# Minibinder edits against an Mrr-like N-terminal domain

The target was the restriction system protein Mrr-like N-terminal domain-containing protein from Burkholderiales.

Target sequence: MKTNYSTIDHAICAAIYSGADNFTRLTTQRSVMDLADSIAGQENTQPRKGYAPVFGWRILDRRLQALRKAGRIIYKGGRWQITTTPSCDDVGGEKP

Starting binder: SEVSEEDLALLARKIARMSEEELEEFVKIFARWFPSLETLRRLIKALRKNGASERMVRRVERIFRRVIQ

Predicted complex (target, then binder):
């Protein structure tokens, strides 16, 4: 079963929509960083792999890159912008 | 660019508490999202105001410049 990032991805998109549209501002949003820190803490306790500690802002960076690659946000002029609705439900679909 | 002075002060206080390993990784990511020498200058001022040592300031500058080159 793959890790479900939909909750943090939704929080990131909502924060961007509300005006926290750069990396530094996102790191100040508790709605995002509480989730990112929790994910980082879970990764750091799992024996599968801990080459180095994972930090919450690294989780944030990974999700921003994933959202950009999926086409849900764009990065322009030092700011993130939403390219679609804040809902990310359509991104997670799988087919057999 | 769009980083406020308040945001920079909060960030500088976080950076001042980082280990060398965390610092290197964080500054690389920060420089990727804000690849501007103006932003670096503003960050350095904020670091000095918020208790970062000159050694830390020079390390931050070195890492940032390496990334944007």
């Amino acid at each position: 079963m793959k890790t479900n990032y939909s909750t943090i991805d939704h929080a990131i998109c909502a924060a961007i929509y509300s005006g926290a549209d750069n990396f530094t501002r996102l790191t100040t949003q508790r709605s995002v960083m509480d989730l990112a820190d929790s994910i980082a803490g879970q990764e750091n306790t799992q024996p599968r792999k801990g080459y180095a500690p994972v930090f919450g802002w690294r989780i944030l960076d990974r999700r921003l890159q994933a959202l950009r690659k999926a086409g849900r946000i764009i990065y322009k002029g030092g700011r993130w912008q939403i390219t679609t609705t804040p809902s990310c439900d359509d991104v997670g679909g799988e087919k057999p | 660019s769009e980083v406020s002075e308040e945001d920079l002060a909060l960030l500088a206080r976080k950076i001042a508490r980082m280990s060398e390993e965390e610092l290197e990784e964080f500054v690389k990511i920060f420089a990727r999202w804000f690849p501007s020498l103006e932003t670096l200058r503003r960050l350095i001022k904020a670091l000095r105001k918020n208790g970062a040592s000159e050694r830390m300031v020079r390390r931050v500058e070195r890492i940032f410049r390496r990334v944007i080159q």

All structures and binding effects here were predicted by computation, not measured at the bench.

## D7Q, E22M, E25L and F34L

Together, these edits were predicted to be damaging. Binder Asp7 had formed a salt bridge with target Arg25, Glu22 had hydrogen-bonded to target Trp57, Glu25 had rested against that ring, and Phe34 had covered target Asn22, Phe23 and Thr24. The mutant could not be placed reliably, and no edit could be singled out.

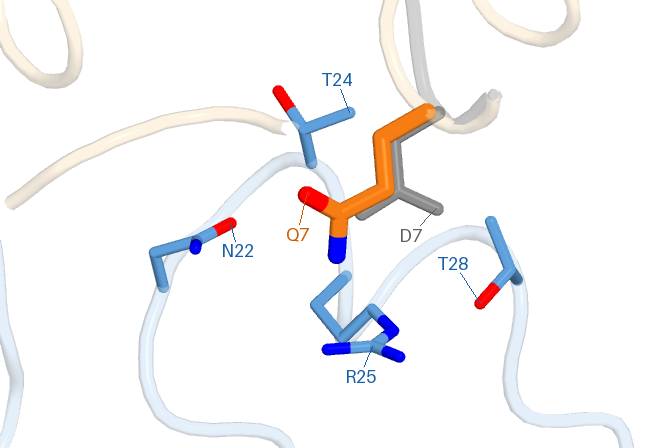
D7Q with the mutant laid onto the earlier pose, showing the old side chain in gray, the new in orange, and target Asn22, Thr24, Arg25 and Thr28 in blue. Dashes in these pictures mark polar contacts in a single prediction; the text goes by what most predictions agree on, which may be fewer bonds.

## W33Y

W33Y, in the binder's second helix, was expected to help. Like tryptophan, tyrosine nestled against target Phe23, Tyr75 and Trp80 and hydrogen-bonded to Asp61, with a backbone hydrogen bond to Tyr75. It also hydrogen-bonded to target Gln65, which probably explained the gain. This mutant became the working design.

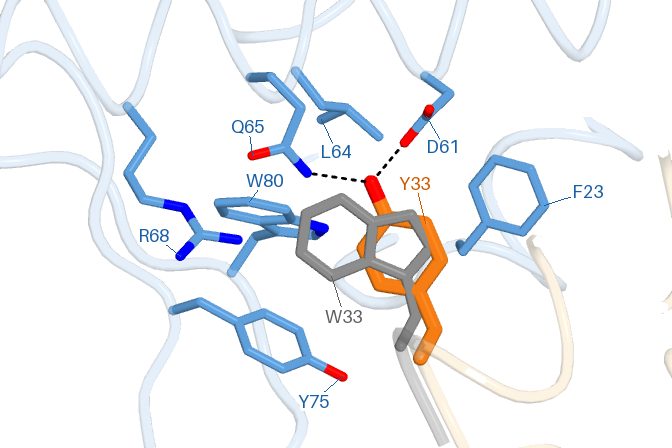
W33Y among target Phe23, Asp61, Gln65, Tyr75 and Trp80.

## S1T and E25R

The prediction for this pair was severely damaging. Binder Ser1 had only grazed target Arg79, while Glu25 lay against target Trp57 and now formed a salt bridge with Arg58. Arginine there may have repelled Arg58, but the mutant's placement was uncertain and S1T could have contributed.

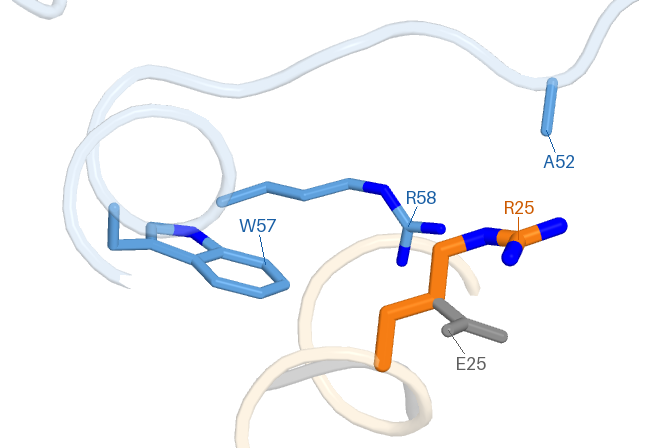
E25R near target Ala52, Trp57 and Arg58.

## E2N and E25Q

These edits were predicted to be advantageous, and both were kept. Binder Gln25 stayed against target Trp57 and replaced the salt bridge to Arg58 with a hydrogen bond, so a negative charge appeared unnecessary there. Binder Asn2 brushed target Asn22, as glutamate had, and also Arg79. Neither edit could be credited alone.

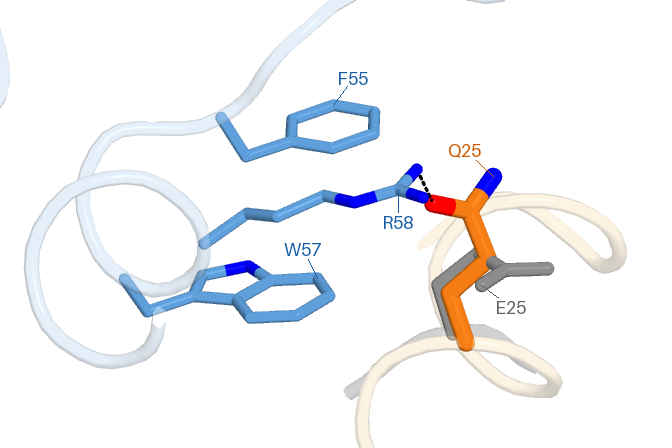
E25Q beside target Phe55, Trp57 and Arg58.

## L37G

L37G was expected to hurt badly. Neither residue at this position in the binder's third helix made lasting contact with the target. Elsewhere, binder Leu10 reached target Thr28 and binder Phe34 lost target Thr24. Glycine may have loosened the helix and shifted the binding face.

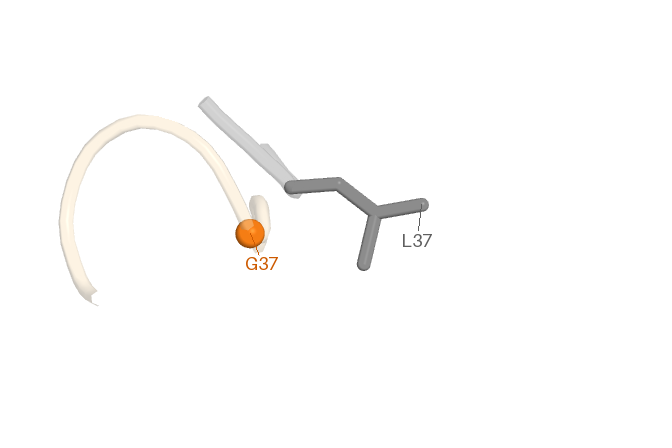
L37G, with no target residue close enough to draw.

## Y33F

A large, damaging effect was predicted for Y33F. Phenylalanine retained the contacts with target Phe23, Tyr75 and Trp80, but without the hydroxyl it lost the hydrogen bonds to Asp61 and Gln65. Binder Gln25 also lost its bond to target Arg58. The pocket seemed to need a polar group as well as a ring.

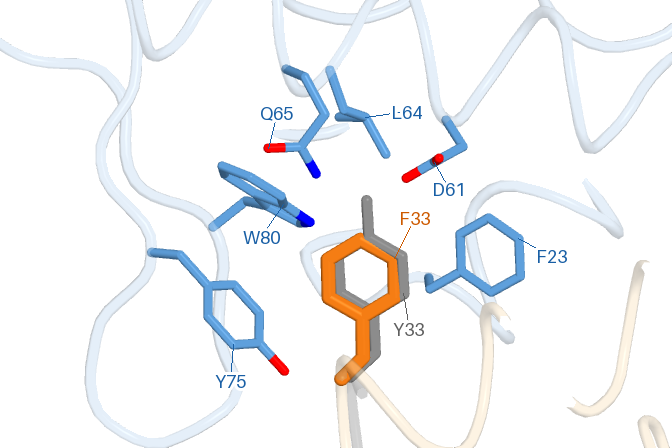
Y33F among target Phe23, Asp61, Gln65, Tyr75 and Trp80.

## L11F

L11F, in the binder's first helix, was expected to hurt. Leucine had rested on target Thr24, and the larger ring also reached Phe23 and Thr27. Binder Asn2 gained a hydrogen bond to the target's Gly77 backbone, but binder Val3 and Phe34 both lost Thr24. The extra bulk perhaps displaced these neighbours.

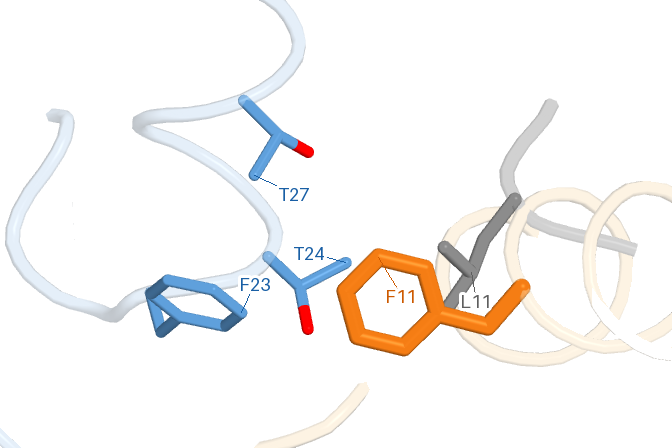
L11F beside target Phe23, Thr24 and Thr27.

## S1K

S1K was predicted to be highly damaging. The binder's terminal serine had skimmed target Gly77, Gly78 and Arg79, whereas lysine made no persistent contact. Repulsion from Arg79 was possible, but such faint contacts did not explain so large an effect.

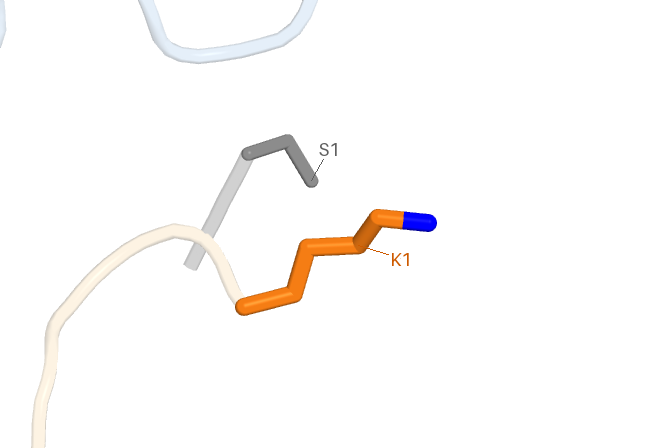
S1K with the old binder laid onto the new pose and no target residue close enough to draw.

## K14Y

This edit was expected to hurt greatly. Binder Lys14, in the first helix, had only lightly touched target Thr27. A rigid ring may have fitted poorly in place of the flexible, charged chain, though the mutant gave no dependable pose to show why.

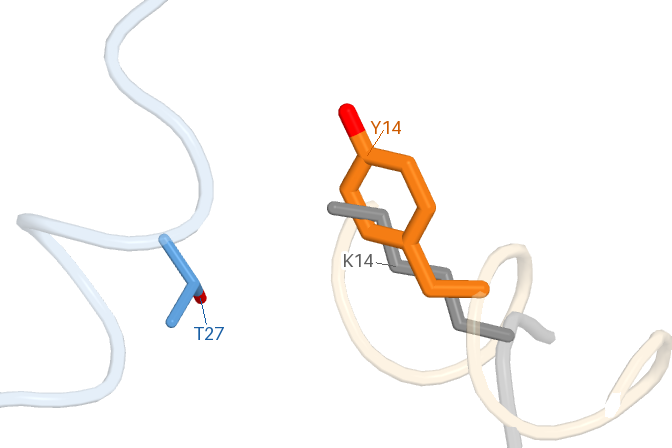
K14Y near target Thr27.

## A16I

A16I was predicted to be advantageous and joined the working design. Neither alanine nor isoleucine at this first-helix position engaged the target consistently, although binder Asn2 settled against target Arg79. Better packing within the binder was conceivable, but the contacts left the gain largely unexplained.

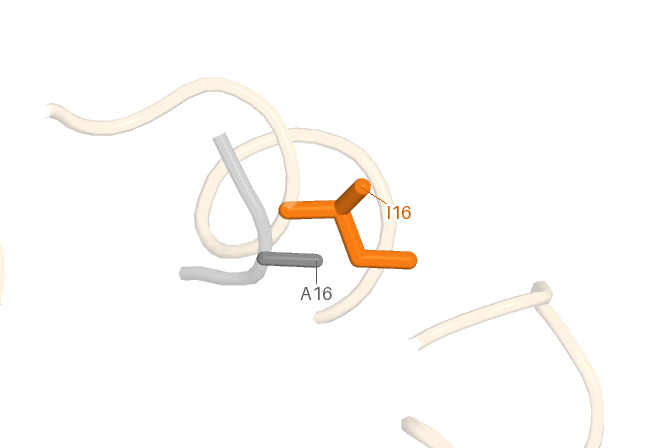
A16I, with no target residue close enough to draw.

## I29L

I29L was predicted to be tolerated, with essentially no change, and was not adopted at this point. In the binder's second helix, both isomers lay against target Phe23, Trp57 and Asp61, suggesting that hydrophobic bulk mattered more than branching.

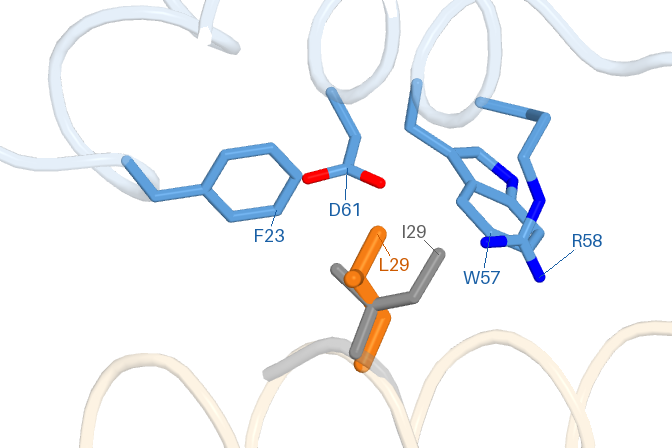
I29L among target Phe23, Trp57, Arg58 and Asp61.

## K14E

K14E was expected to hurt severely. In the working design, binder Lys14 now hydrogen-bonded to the backbone of target Thr27, and glutamate lost that contact. Lysine's amine can donate a hydrogen bond to a backbone carbonyl and a carboxylate cannot, which probably contributed.

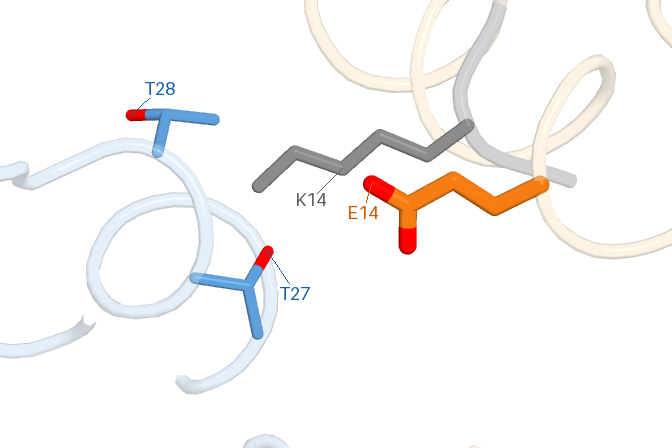
K14E near target Thr27 and Thr28.

## N2E, V3L, L10E and K14Q

This combination was predicted to be very damaging. Binder residue 2 moved from target Arg79 to Gly78, while residues 3 and 10 loosened their hold on target Thr24 and Thr28, respectively. Binder Gln14 lost the backbone hydrogen bond to target Thr27, and binder Phe34 lost target Phe23. Losing lysine fitted the earlier results at position 14, but the blame could not be divided.

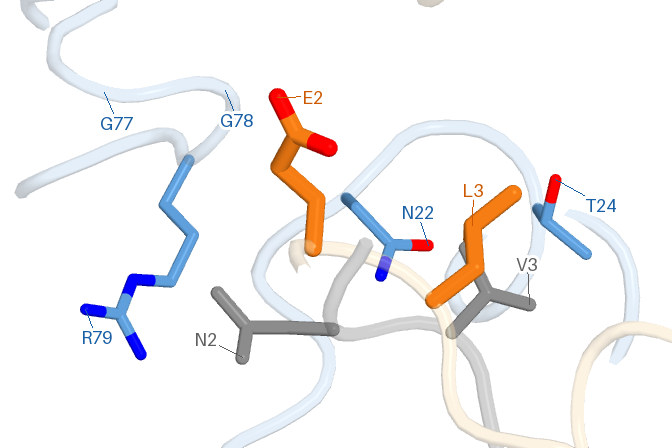
N2E and V3L near target Asn22, Thr24, Gly77, Gly78 and Arg79.

## L10A, I29L, F30Y and F34E

Together, these edits were expected to help, and all were carried forward. Binder Phe30, in the second helix, had merely grazed target Thr24, whereas Tyr30 hydrogen-bonded to it and pressed against both Thr24 and Phe23.

Other contacts thinned. Binder Ala10 only brushed target Thr28, Leu29 lost target Phe23, Glu34 gave up most of phenylalanine's contact, and Arg32 lost its salt bridge to target Asp61. Tyr30 was a plausible source of the gain, but F30Y was never tested alone.

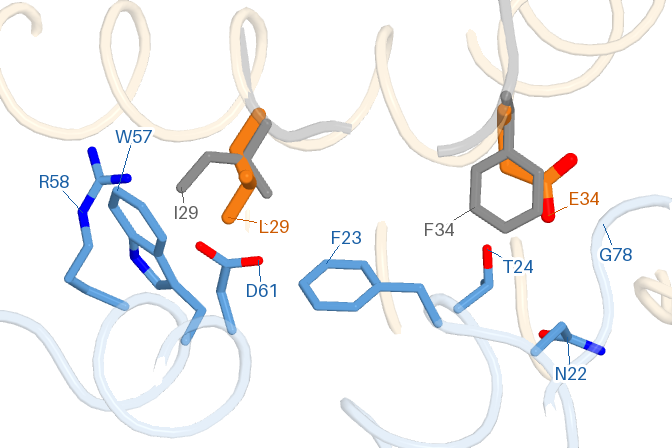
I29L and F34E near target Asn22, Phe23, Thr24, Trp57 and Asp61.

## Y33N

The predicted effect of Y33N was strongly damaging. Asparagine kept target Phe23, the hydrogen bond to Asp61 and the backbone bond to Tyr75. It lost the bond to Gln65 and the ring's packing with Tyr75, Trp80 and Pro96. Binder Leu29 regained target Phe23, but binder Leu11 lost target Thr24. A short polar side chain apparently could not fill the pocket.

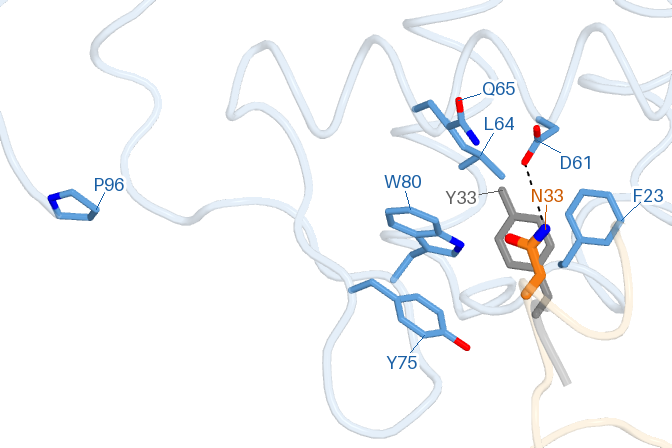
Y33N among target Phe23, Asp61, Gln65, Tyr75, Trp80 and Pro96.

## Y30N

Y30N was expected to hurt substantially. Asparagine still touched target Phe23 and hydrogen-bonded to Thr24, but no longer packed against Thr24, and binder Tyr33 lost target Pro96. Renewed contacts from binder Gln25 to target Arg58 and binder Leu29 to target Phe23 did not compensate. The ring's bulk seemed to matter beyond the hydrogen bond.

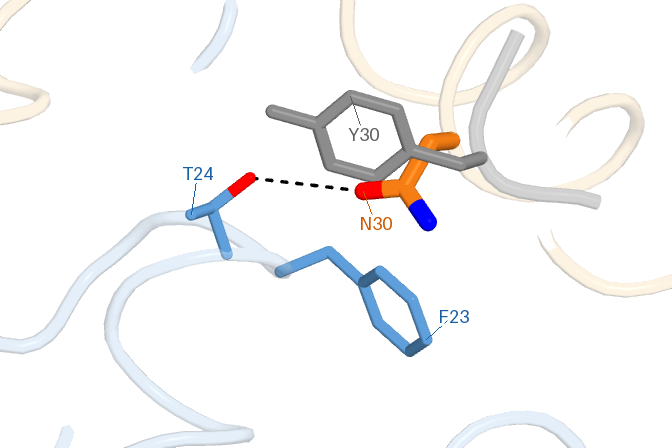
Y30N beside target Phe23 and Thr24.

## L11W, Q25D, R32L and Y33V

This mutant's edits were predicted to be severely damaging. Binder Trp11 remained on target Thr24, Asp25 traded target Trp57 for Phe55 and a salt bridge with Arg58, and Leu32 lost a faint contact with target Pro96. Binder Val33 kept only target Phe23 and made none of tyrosine's hydrogen bonds. Binder Lys14 also lost its bond to target Thr27, although binder Asn2 gained a backbone bond to target Arg25. Given the other results at position 33, Y33V was a likely contributor, though it was not isolated.

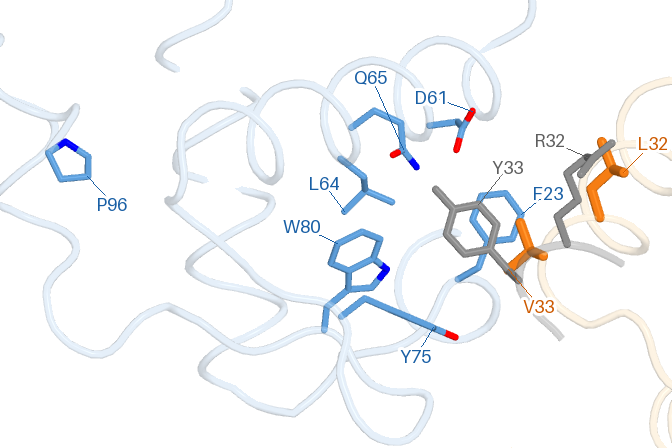
Y33V and R32L near target Phe23, Asp61, Gln65, Tyr75, Trp80 and Pro96.

## What the predictions favored

The best design carried E2N, L10A, A16I, E25Q, I29L, F30Y, W33Y and F34E. It was predicted to be far better than the starting binder, with a confidently modelled interface.

Final binder: SNVSEEDLAALARKIIRMSEEELEQFVKLYARYEPSLETLRRLIKALRKNGASERMVRRVERIFRRVIQ

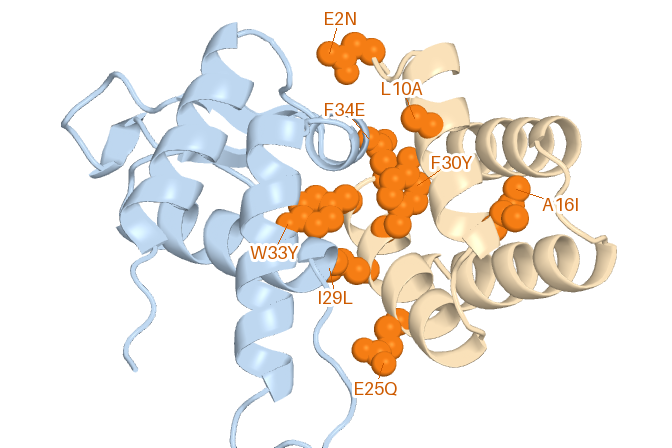
The final complex, with the target in pale blue, the binder in pale orange and side chains that differ from the start as orange spheres.

Above all, the predictions favored tyrosine at binder position 33, with its ring against target Phe23, Tyr75 and Trp80 and its hydroxyl available to Asp61 and Gln65. Tyrosine also suited binder position 30, covering target Phe23 and Thr24 and hydrogen-bonding to the latter.

Target Trp57 was enclosed by binder Glu22, Gln25, Phe26 and Leu29, with Glu22 supplying a hydrogen bond and either leucine or isoleucine serving at 29. Binder Val3 and Leu11 provided aliphatic cover for target Thr24, binder Asp7 paired with target Arg25, and binder Lys14 bonded to the target's Thr27 backbone.

The predictions argued against losing the ring or hydroxyl at binder position 33, shrinking Tyr30, enlarging Leu11 or replacing Lys14. They also disfavored lysine at position 1 and glycine at 37, even though those positions made little or no contact with the target.